Engineer: How does a small binder hold a site that mixes acidic side chains, which favor water, with aromatic and sulfur-containing ones, which favor burial? The target is a bacterial ASCH domain-containing protein.

Target sequence: MLKNVEVFWQNFLDKHELDMLMPDVWMFGDGSSEMGNRLGQLVVSGRKTATCSSLDIYKMEEEQLPKAGQYDIILDGQSQPLAIIRTTKVEIMPMNKVSESFAQAEGEGDLTLDYWYEEHARFFKEELAPYQLQFYPDMLLVCQSFEVVDLYTEKE

Starting 72-residue minibinder: MSPERLAEVRREAVAALARALGDTEESVKAAKRGFRDFLRYLDPDATLEEILERFQAFYDADDGDFVEKRRP

The predicted pose of the binder on its target:
Amino acid sequence: MLKNVEVFWQNFLDKHELDMLMPDVWMFGDGSSEMGNRLGQLVVSGRKTATCSSLDIYKMEEEQLPKAGQYDIILDGQSQPLAIIRTTKVEIMPMNKVSESFAQAEGEGDLTLDYWYEEHARFFKEELAPYQLQFYPDMLLVCQSFEVVDLYTEKE
Amino acid sequence: MSPERLAEVRREAVAALARALGDTEESVKAAKRGFRDFLRYLDPDATLEEILERFQAFYDADDGDFVEKRRP
Repeated sequence: MLKNVEVFWQNFLDKHELDMLMPDVWMFGDGSSEMGNRLGQLVVSGRKTATCSSLDIYKMEEEQLPKAGQYDIILDGQSQPLAIIRTTKVEIMPMNKVSESFAQAEGEGDLTLDYWYEEHARFFKEELAPYQLQFYPDMLLVCQSFEVVDLYTEKE
Repeated sequence: MSPERLAEVRREAVAALARALGDTEESVKAAKRGFRDFLRYLDPDATLEEILERFQAFYDADDGDFVEKRRP
């Protein structure tokens, strides 16, 4: 519900004495409630502090790349507000050159680079197909590091 | 359809819907989100006119609570 998101954002602005437009609003995962909730909880717990995206999809959609300092509002798998994150670093790199520390920061599975690569290869093959784009091991990723700056509480 | 044609279709569909929604920055964002979700239902053999009509119908049937992106 967009109303809850707007209240969440306004409360964040008031708390920090900020005045700025509401940022992009989205959930992690592949659009499913299960993955959105699973990855969202990794963010809430502090285990997930990084994410990545296909540069080719950014180009196809003609979207601006993320920038350090930007905020994003994260939803859970039921499209309810979950957290506000702030991007701390943006780096474009080939997928097969992602570091072990970045894979660990994505917070999934056993935190190994092998697990990260297998899961992300599967994820990106599914995400690229509707765009008629091919997966390849050295495709460019937009890698974002971030921190949680607020957590949603329904009472407030 | 080829990636080049898909990109062209996307530009046309997003522009058409954004104009219908008021041609504001918010309208363009909404159209982009809608097309991202519509992409899974896109008929590659349809004409541009058919795609635009189906996209409008798809958008009108939804509450407009599309998420912006999908990220791992």

Analyst: Every structure here is modelled, and every binding outcome is a prediction from that model rather than a measurement. Each variant is compared with the parent sequence, the best binder so far. Residues are the binder's unless marked as the target's.

Engineer: Would p.Leu6Ala/p.Arg36Thr/p.Val67Tyr/p.Lys69Arg tighten or loosen the grip?

Analyst: Loosen it, by prediction. In the parent sequence, Leu6 rests against target Tyr131 and Arg36 pairs with target Glu61. Shortening both may sacrifice those contacts, but the variant cannot be placed reliably, so the cause is uncertain.

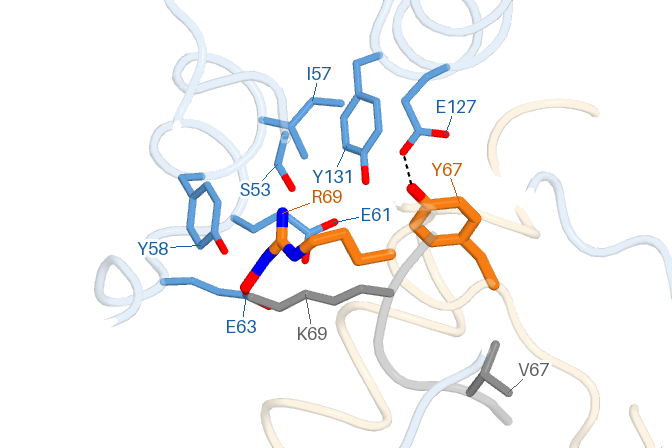
Changes p.Lys69Arg/p.Val67Tyr, old side chains gray and new orange, with target residues including Tyr58, Glu61 and Glu127 in blue. Throughout, dashed lines are the polar contacts of just the one model drawn; some don't hold up in repeat predictions, and the text doesn't count them.

Engineer: Is p.Leu6Met/p.Lys32Pro worth synthesizing for tighter binding?

Analyst: No, it is predicted to bind worse. Leu6 loses its branched shape, and Lys32, which only grazes target Glu61 to Glu63, becomes a proline that could distort helix 2. No dependable bound arrangement emerges to confirm that.

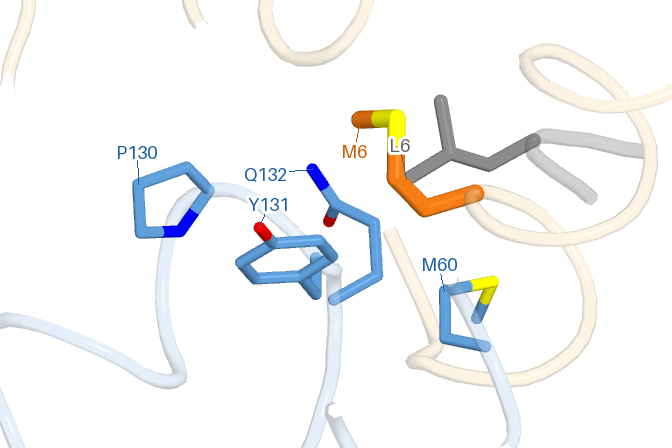
Change p.Leu6Met, overlaid on the parent's pose, with target Met60 and Tyr131.

Engineer: Is p.Arg10Ser/p.Arg11Leu going to bind worse?

Analyst: Yes, worse in the prediction. On helix 1, Arg10 hydrogen-bonds to the backbone of target Glu61, and Arg11 forms a salt bridge with target Glu62. The variant's placement is unresolved, but removing positive charge beside acids plausibly hurts.

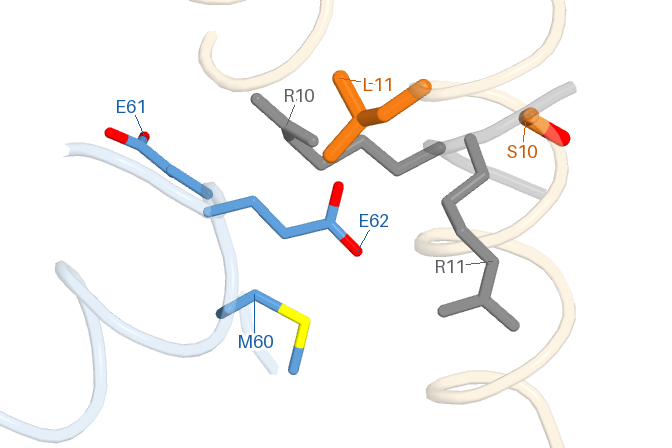
Changes p.Arg10Ser/p.Arg11Leu, overlaid on the parent's pose, with target Glu61 and Glu62.

Engineer: What would you expect p.Arg71Lys to do to binding strength?

Analyst: Probably nothing, so the parent sequence stays. In the binder's tail, lysine preserves the packing against target Trp26 and Phe28 and the hydrogen bonds to target Gly29 and Tyr58, while trading target Ser53 for Gln144. Either long, positive side chain seems to fit.

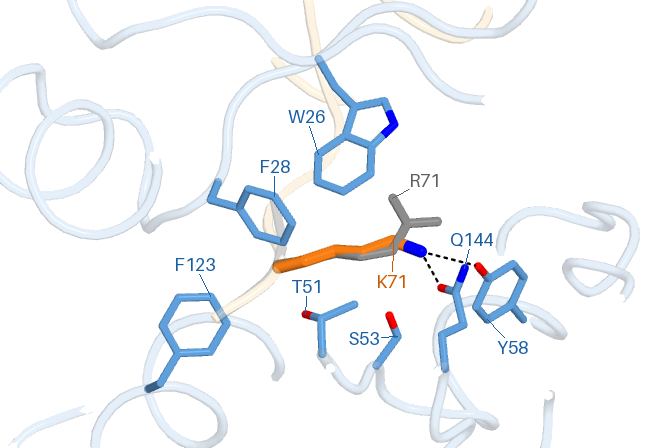
Change p.Arg71Lys with target Trp26, Tyr58 and Gln144.

Engineer: Is binding lost with p.Arg10Leu/p.Arg71Tyr?

Analyst: Yes, predicted binding declines. Leucine's side chain cannot replace Arg10's hydrogen bond to target Glu61, and tyrosine puts a rigid ring where Arg71 lies against target Trp26. Without a trustworthy pose, neither explanation is secure.

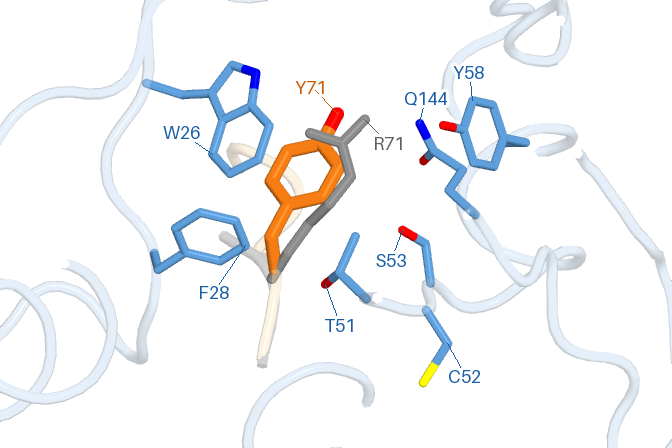
Change p.Arg71Tyr with target Trp26, Phe28 and Tyr58.

Engineer: Would p.Lys69Tyr/p.Pro72Ile tighten or loosen the grip?

Analyst: Tighten it greatly, by prediction, and this becomes the parent sequence. Lys69 hardly meets the target, whereas Tyr69 lies against target Asp30 and Gly31. Ile72 keeps proline's contacts with target Lys48, Thr51, Cys52, His120 and Phe123, and reaches target Met35 and Phe124, apparently filling a hydrophobic pocket. Unlike proline, it has a backbone NH, and it gains a backbone hydrogen bond with target Cys52. Glu68 also gains one with target Met27. The two changes share the credit.

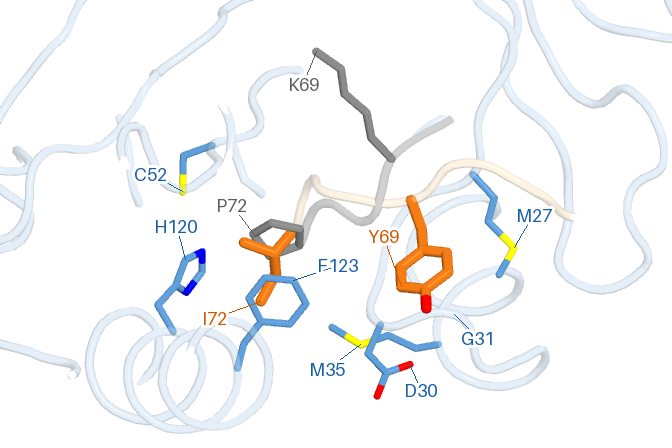
Changes p.Pro72Ile/p.Lys69Tyr with target Asp30, Met35, Cys52 and Phe123.

Engineer: Is p.Ala7Gly/p.Arg10Lys/p.Arg36Leu/p.Leu39Ala worth synthesizing?

Analyst: No, it is expected to bind far worse. In the parent sequence, Ala7 touches target Met60, Arg10 bonds to target Glu61, Arg36 pairs with target Glu61 and Glu127, and Leu39 covers target Pro130 and Tyr131. Both helices may lose their footing, though the variant's position is uncertain.

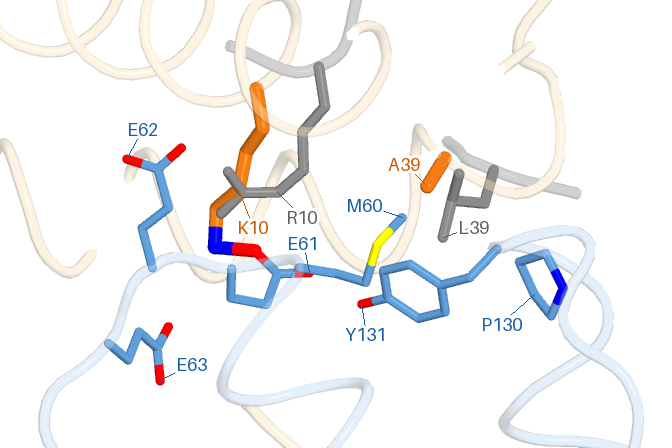
Changes p.Arg10Lys/p.Leu39Ala with target Glu61, Pro130 and Tyr131.

Engineer: Is p.Arg70His going to bind worse?

Analyst: Yes, worse in the model. Arg70 lies along target Ser53, Ile57 and Tyr58 and pairs with target Glu61. Histidine merely brushes the surface, apparently retaining bulk without useful contacts.

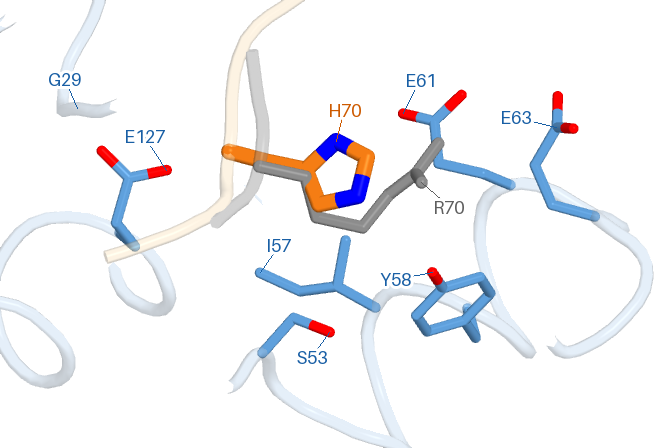
Change p.Arg70His with target Ser53, Tyr58 and Glu61.

Engineer: What should p.Arg11Thr/p.Ile72Leu do to binding?

Analyst: Weaken it greatly, the prediction says. Thr11 loses the salt bridge to target Glu62. Leu72 loses packing against target Cys52 and Phe124, and backbone bonds to target Thr51 and Cys52. Branching may matter in this pocket, although the lost charge could also contribute.

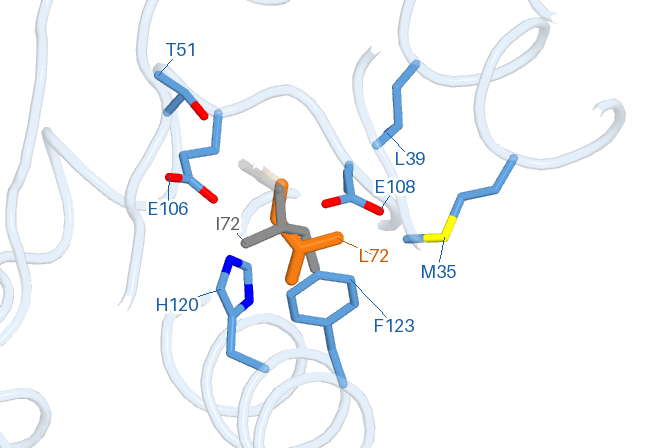
Change p.Ile72Leu with target Met35, Thr51 and Phe123.

Engineer: Is binding lost with p.Arg70Lys/p.Ile72Gln?

Analyst: Yes, computed binding declines sharply. Lys70 shifts toward target Asp24 and Glu63. Gln72 hydrogen-bonds to target Glu108 but gives up target Cys52 and Phe124. A polar amide may be poorly repaid for shedding water in this pocket.

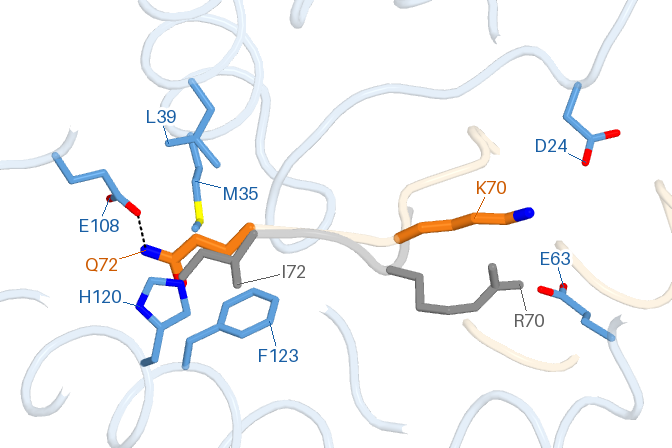
Changes p.Ile72Gln/p.Arg70Lys with target Asp24, Glu63, Glu108 and Phe123.

Engineer: Would p.Leu6Phe/p.Glu68Asp tighten or loosen the grip?

Analyst: Loosen it greatly, by prediction. Phe6 adds target Met60 and Gln132 to its contact with target Tyr131, but Pro3 leaves target Gln132 and Leu133, perhaps displaced by the ring. Asp68 still holds target Trp26 and Met27. The contacts hardly explain so large a drop.

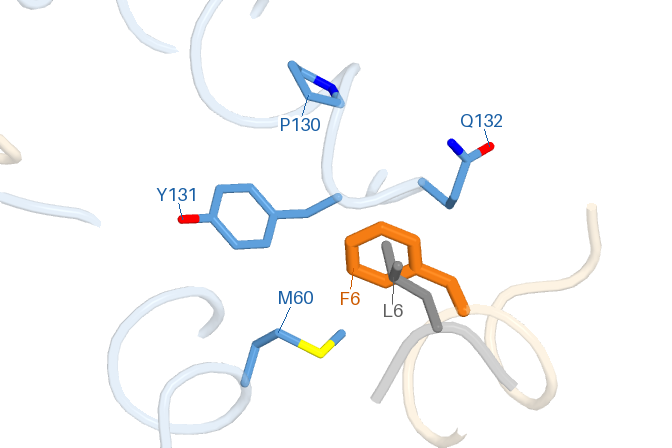
Change p.Leu6Phe with target Met60, Tyr131 and Gln132.

Engineer: Is p.Asp65Asn/p.Tyr69Lys worth synthesizing?

Analyst: No, predicted binding is far worse. Position 65 has no stable contact either way. Lys69 abandons tyrosine's packing against target Asp30 and Gly31, and Glu68 loses its backbone bond to target Met27, suggesting that the ring steadies the tail.

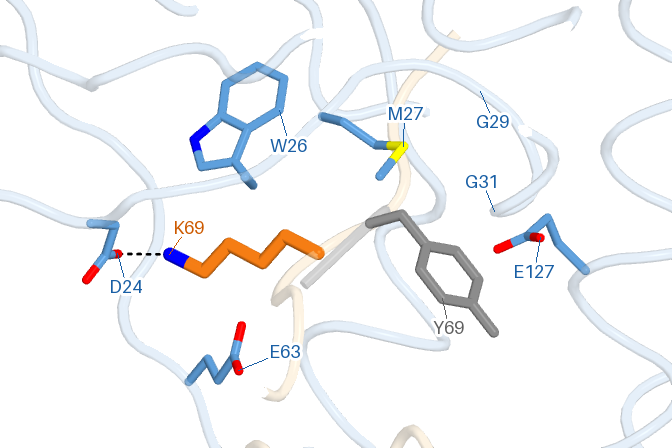
Change p.Tyr69Lys with target Trp26, Met27 and Gly31.

Engineer: Is p.Lys32Arg/p.Tyr69Lys going to bind worse?

Analyst: Yes, far worse in the model. Arg32 drops lysine's links to target Glu62 and Glu63, and the ring's packing disappears again. Two large losses sharing p.Tyr69Lys implicate it, though neither isolates it.

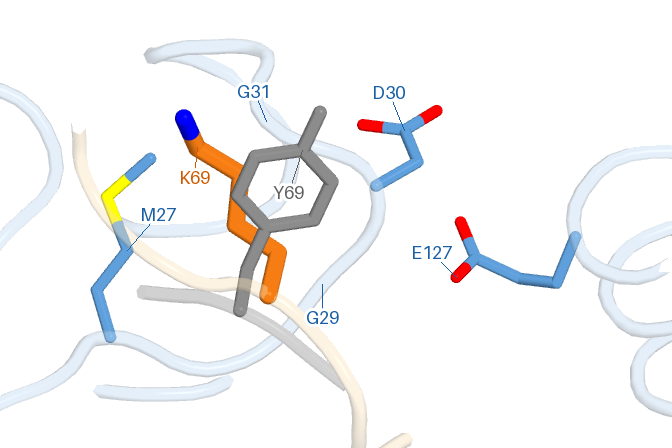
Change p.Tyr69Lys with target Gly29, Asp30 and Gly31.

Engineer: What do you expect from p.Arg36Lys/p.Arg71Tyr?

Analyst: Weaker predicted binding. Tyr71 adds contacts, including hydrogen bonds to target Tyr58 and Gln144, but Lys36 loses arginine's salt bridges to target Glu61 and Glu127 and its bond to target Tyr131. Charge alone may not replace arginine's reach and broad bonding group.

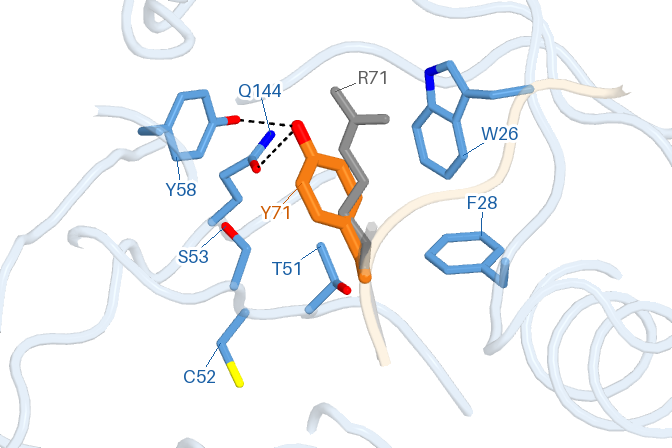
Change p.Arg71Tyr with target Trp26, Tyr58 and Gln144.

Engineer: Is binding lost with p.Arg70Gly?

Analyst: No, predicted binding is gained, and this becomes the parent sequence. Glycine surrenders arginine's packing and salt bridge but makes a backbone hydrogen bond with target Gly29. Arg10 now pairs with target Glu61, while Arg36 lets go of it. Glycine's flexibility probably lets the tail settle in a way that the bulkier histidine does not.

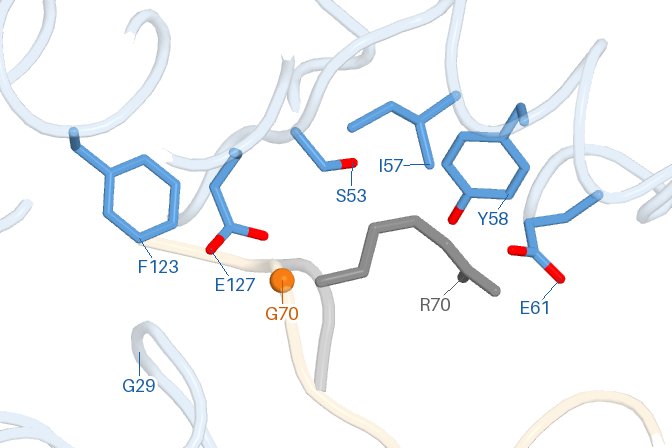
Change p.Arg70Gly with target Gly29, Tyr58 and Glu61.

Engineer: Would p.Ala7Lys/p.Leu39Val/p.Arg40Lys/p.Arg71Lys tighten or loosen the grip?

Analyst: Tighten it, by prediction, and all four changes enter the parent sequence. Lys7 reaches beyond target Met60 to target Glu62 and the backbone of target Lys59. Val39 keeps leucine's partners, Lys40 newly touches target Pro130, and Lys71 adds a bond to target Gln144. Arg36 takes the salt bridge with target Glu61 back from Arg10. No single change can claim the gain.

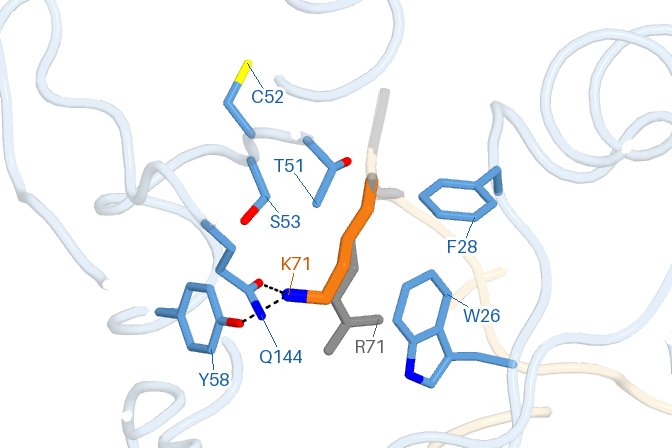
Change p.Arg71Lys with target Trp26, Tyr58 and Gln144.

Engineer: Is p.Arg10Leu/p.Val39Leu/p.Gly70His/p.Lys71Tyr worth synthesizing?

Analyst: No, it is expected to bind worse. Leu39 keeps the same partners, and His70 retains target Gly29 while adding target Glu127. However, Leu10 loses the hydrogen bond to target Glu61, and Tyr71 those to target Tyr58 and Gln144, which may outweigh the additions.

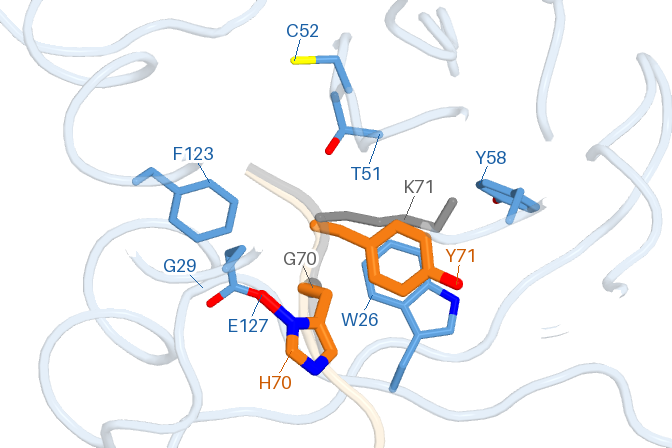
Changes p.Lys71Tyr/p.Gly70His with target Trp26, Gly29, Tyr58 and Glu127.

Engineer: Is p.Tyr59Phe/p.Glu68Pro going to bind worse?

Analyst: Yes, worse in the prediction. Position 59, in helix 3, makes no lasting target contact, and Pro68 keeps glutamate's contacts with target Trp26 and Met27. The interface leaves this decline unexplained.

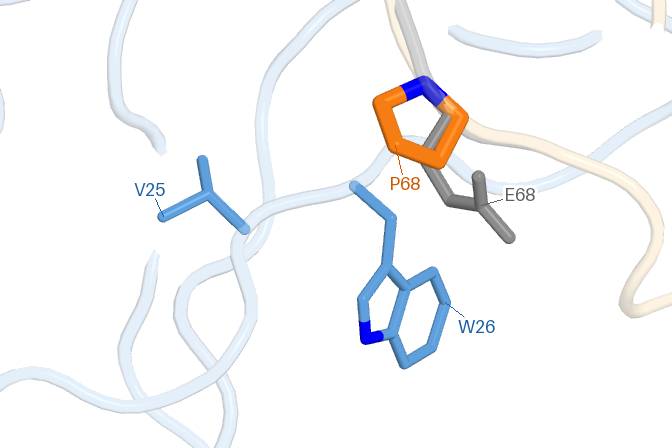
Change p.Glu68Pro with target Val25 and Trp26.

Engineer: What would p.Phe35Trp/p.Glu68Pro do to binding?

Analyst: I expect it to weaken binding. Neither ring at position 35 steadily engages the target, and Pro68 again keeps the same partners. Proline is common to both declines and may restrict the tail unfavorably, but it never appears alone.

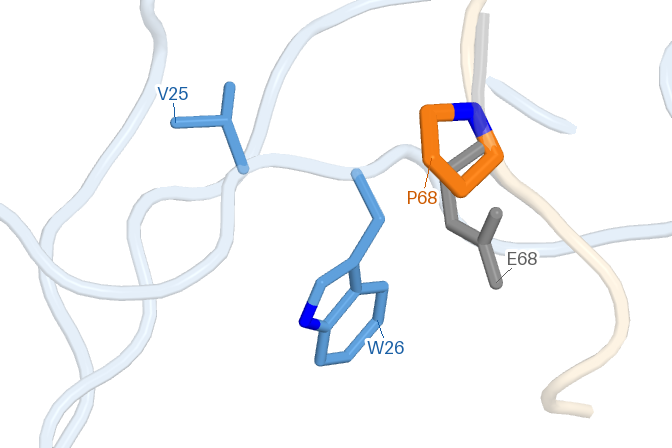
Change p.Glu68Pro beside target Val25 and Trp26.

Engineer: Which design comes out best overall?

Analyst: The one carrying p.Ala7Lys/p.Leu39Val/p.Arg40Lys/p.Lys69Tyr/p.Arg70Gly/p.Arg71Lys/p.Pro72Ile. It is predicted to bind far better than the start, with a confidently modelled interface.

Its sequence: MSPERLKEVRREAVAALARALGDTEESVKAAKRGFRDFVKYLDPDATLEEILERFQAFYDADDGDFVEYGKI

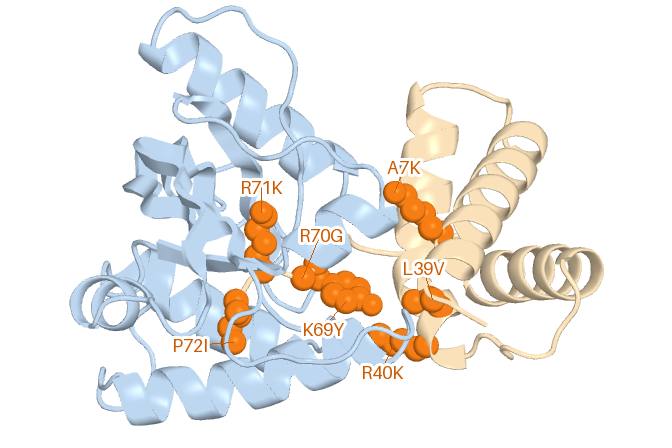
The whole final complex, target pale blue and binder pale orange, with side chains that differ from the start as orange spheres.

Engineer: What does this target want from a binder?

Analyst: The predictions favor a tail whose backbone hydrogen-bonds to target Met27, Gly29 and Cys52. Along it, they favor aromatic Tyr69 against target Gly29 to Gly31, flexible Gly70, a long positive side chain at 71 beside target Trp26 and Tyr58, and hydrophobic, beta-branched Ile72 among target Met35, His120, Phe123 and Phe124.

On the helices, they favor positive side chains at 7, 10, 11, 32 and 36 facing target Glu61 to Glu63, with aliphatic ones at 6 and 39 against target Tyr131.

They disfavor stripping those charges, and variants with histidine at 70, lysine at 69, tyrosine at 71, leucine or glutamine at 72, or proline at 32 or 68. Most of these changes come bundled with others, so the preference at position 70 has the most direct support.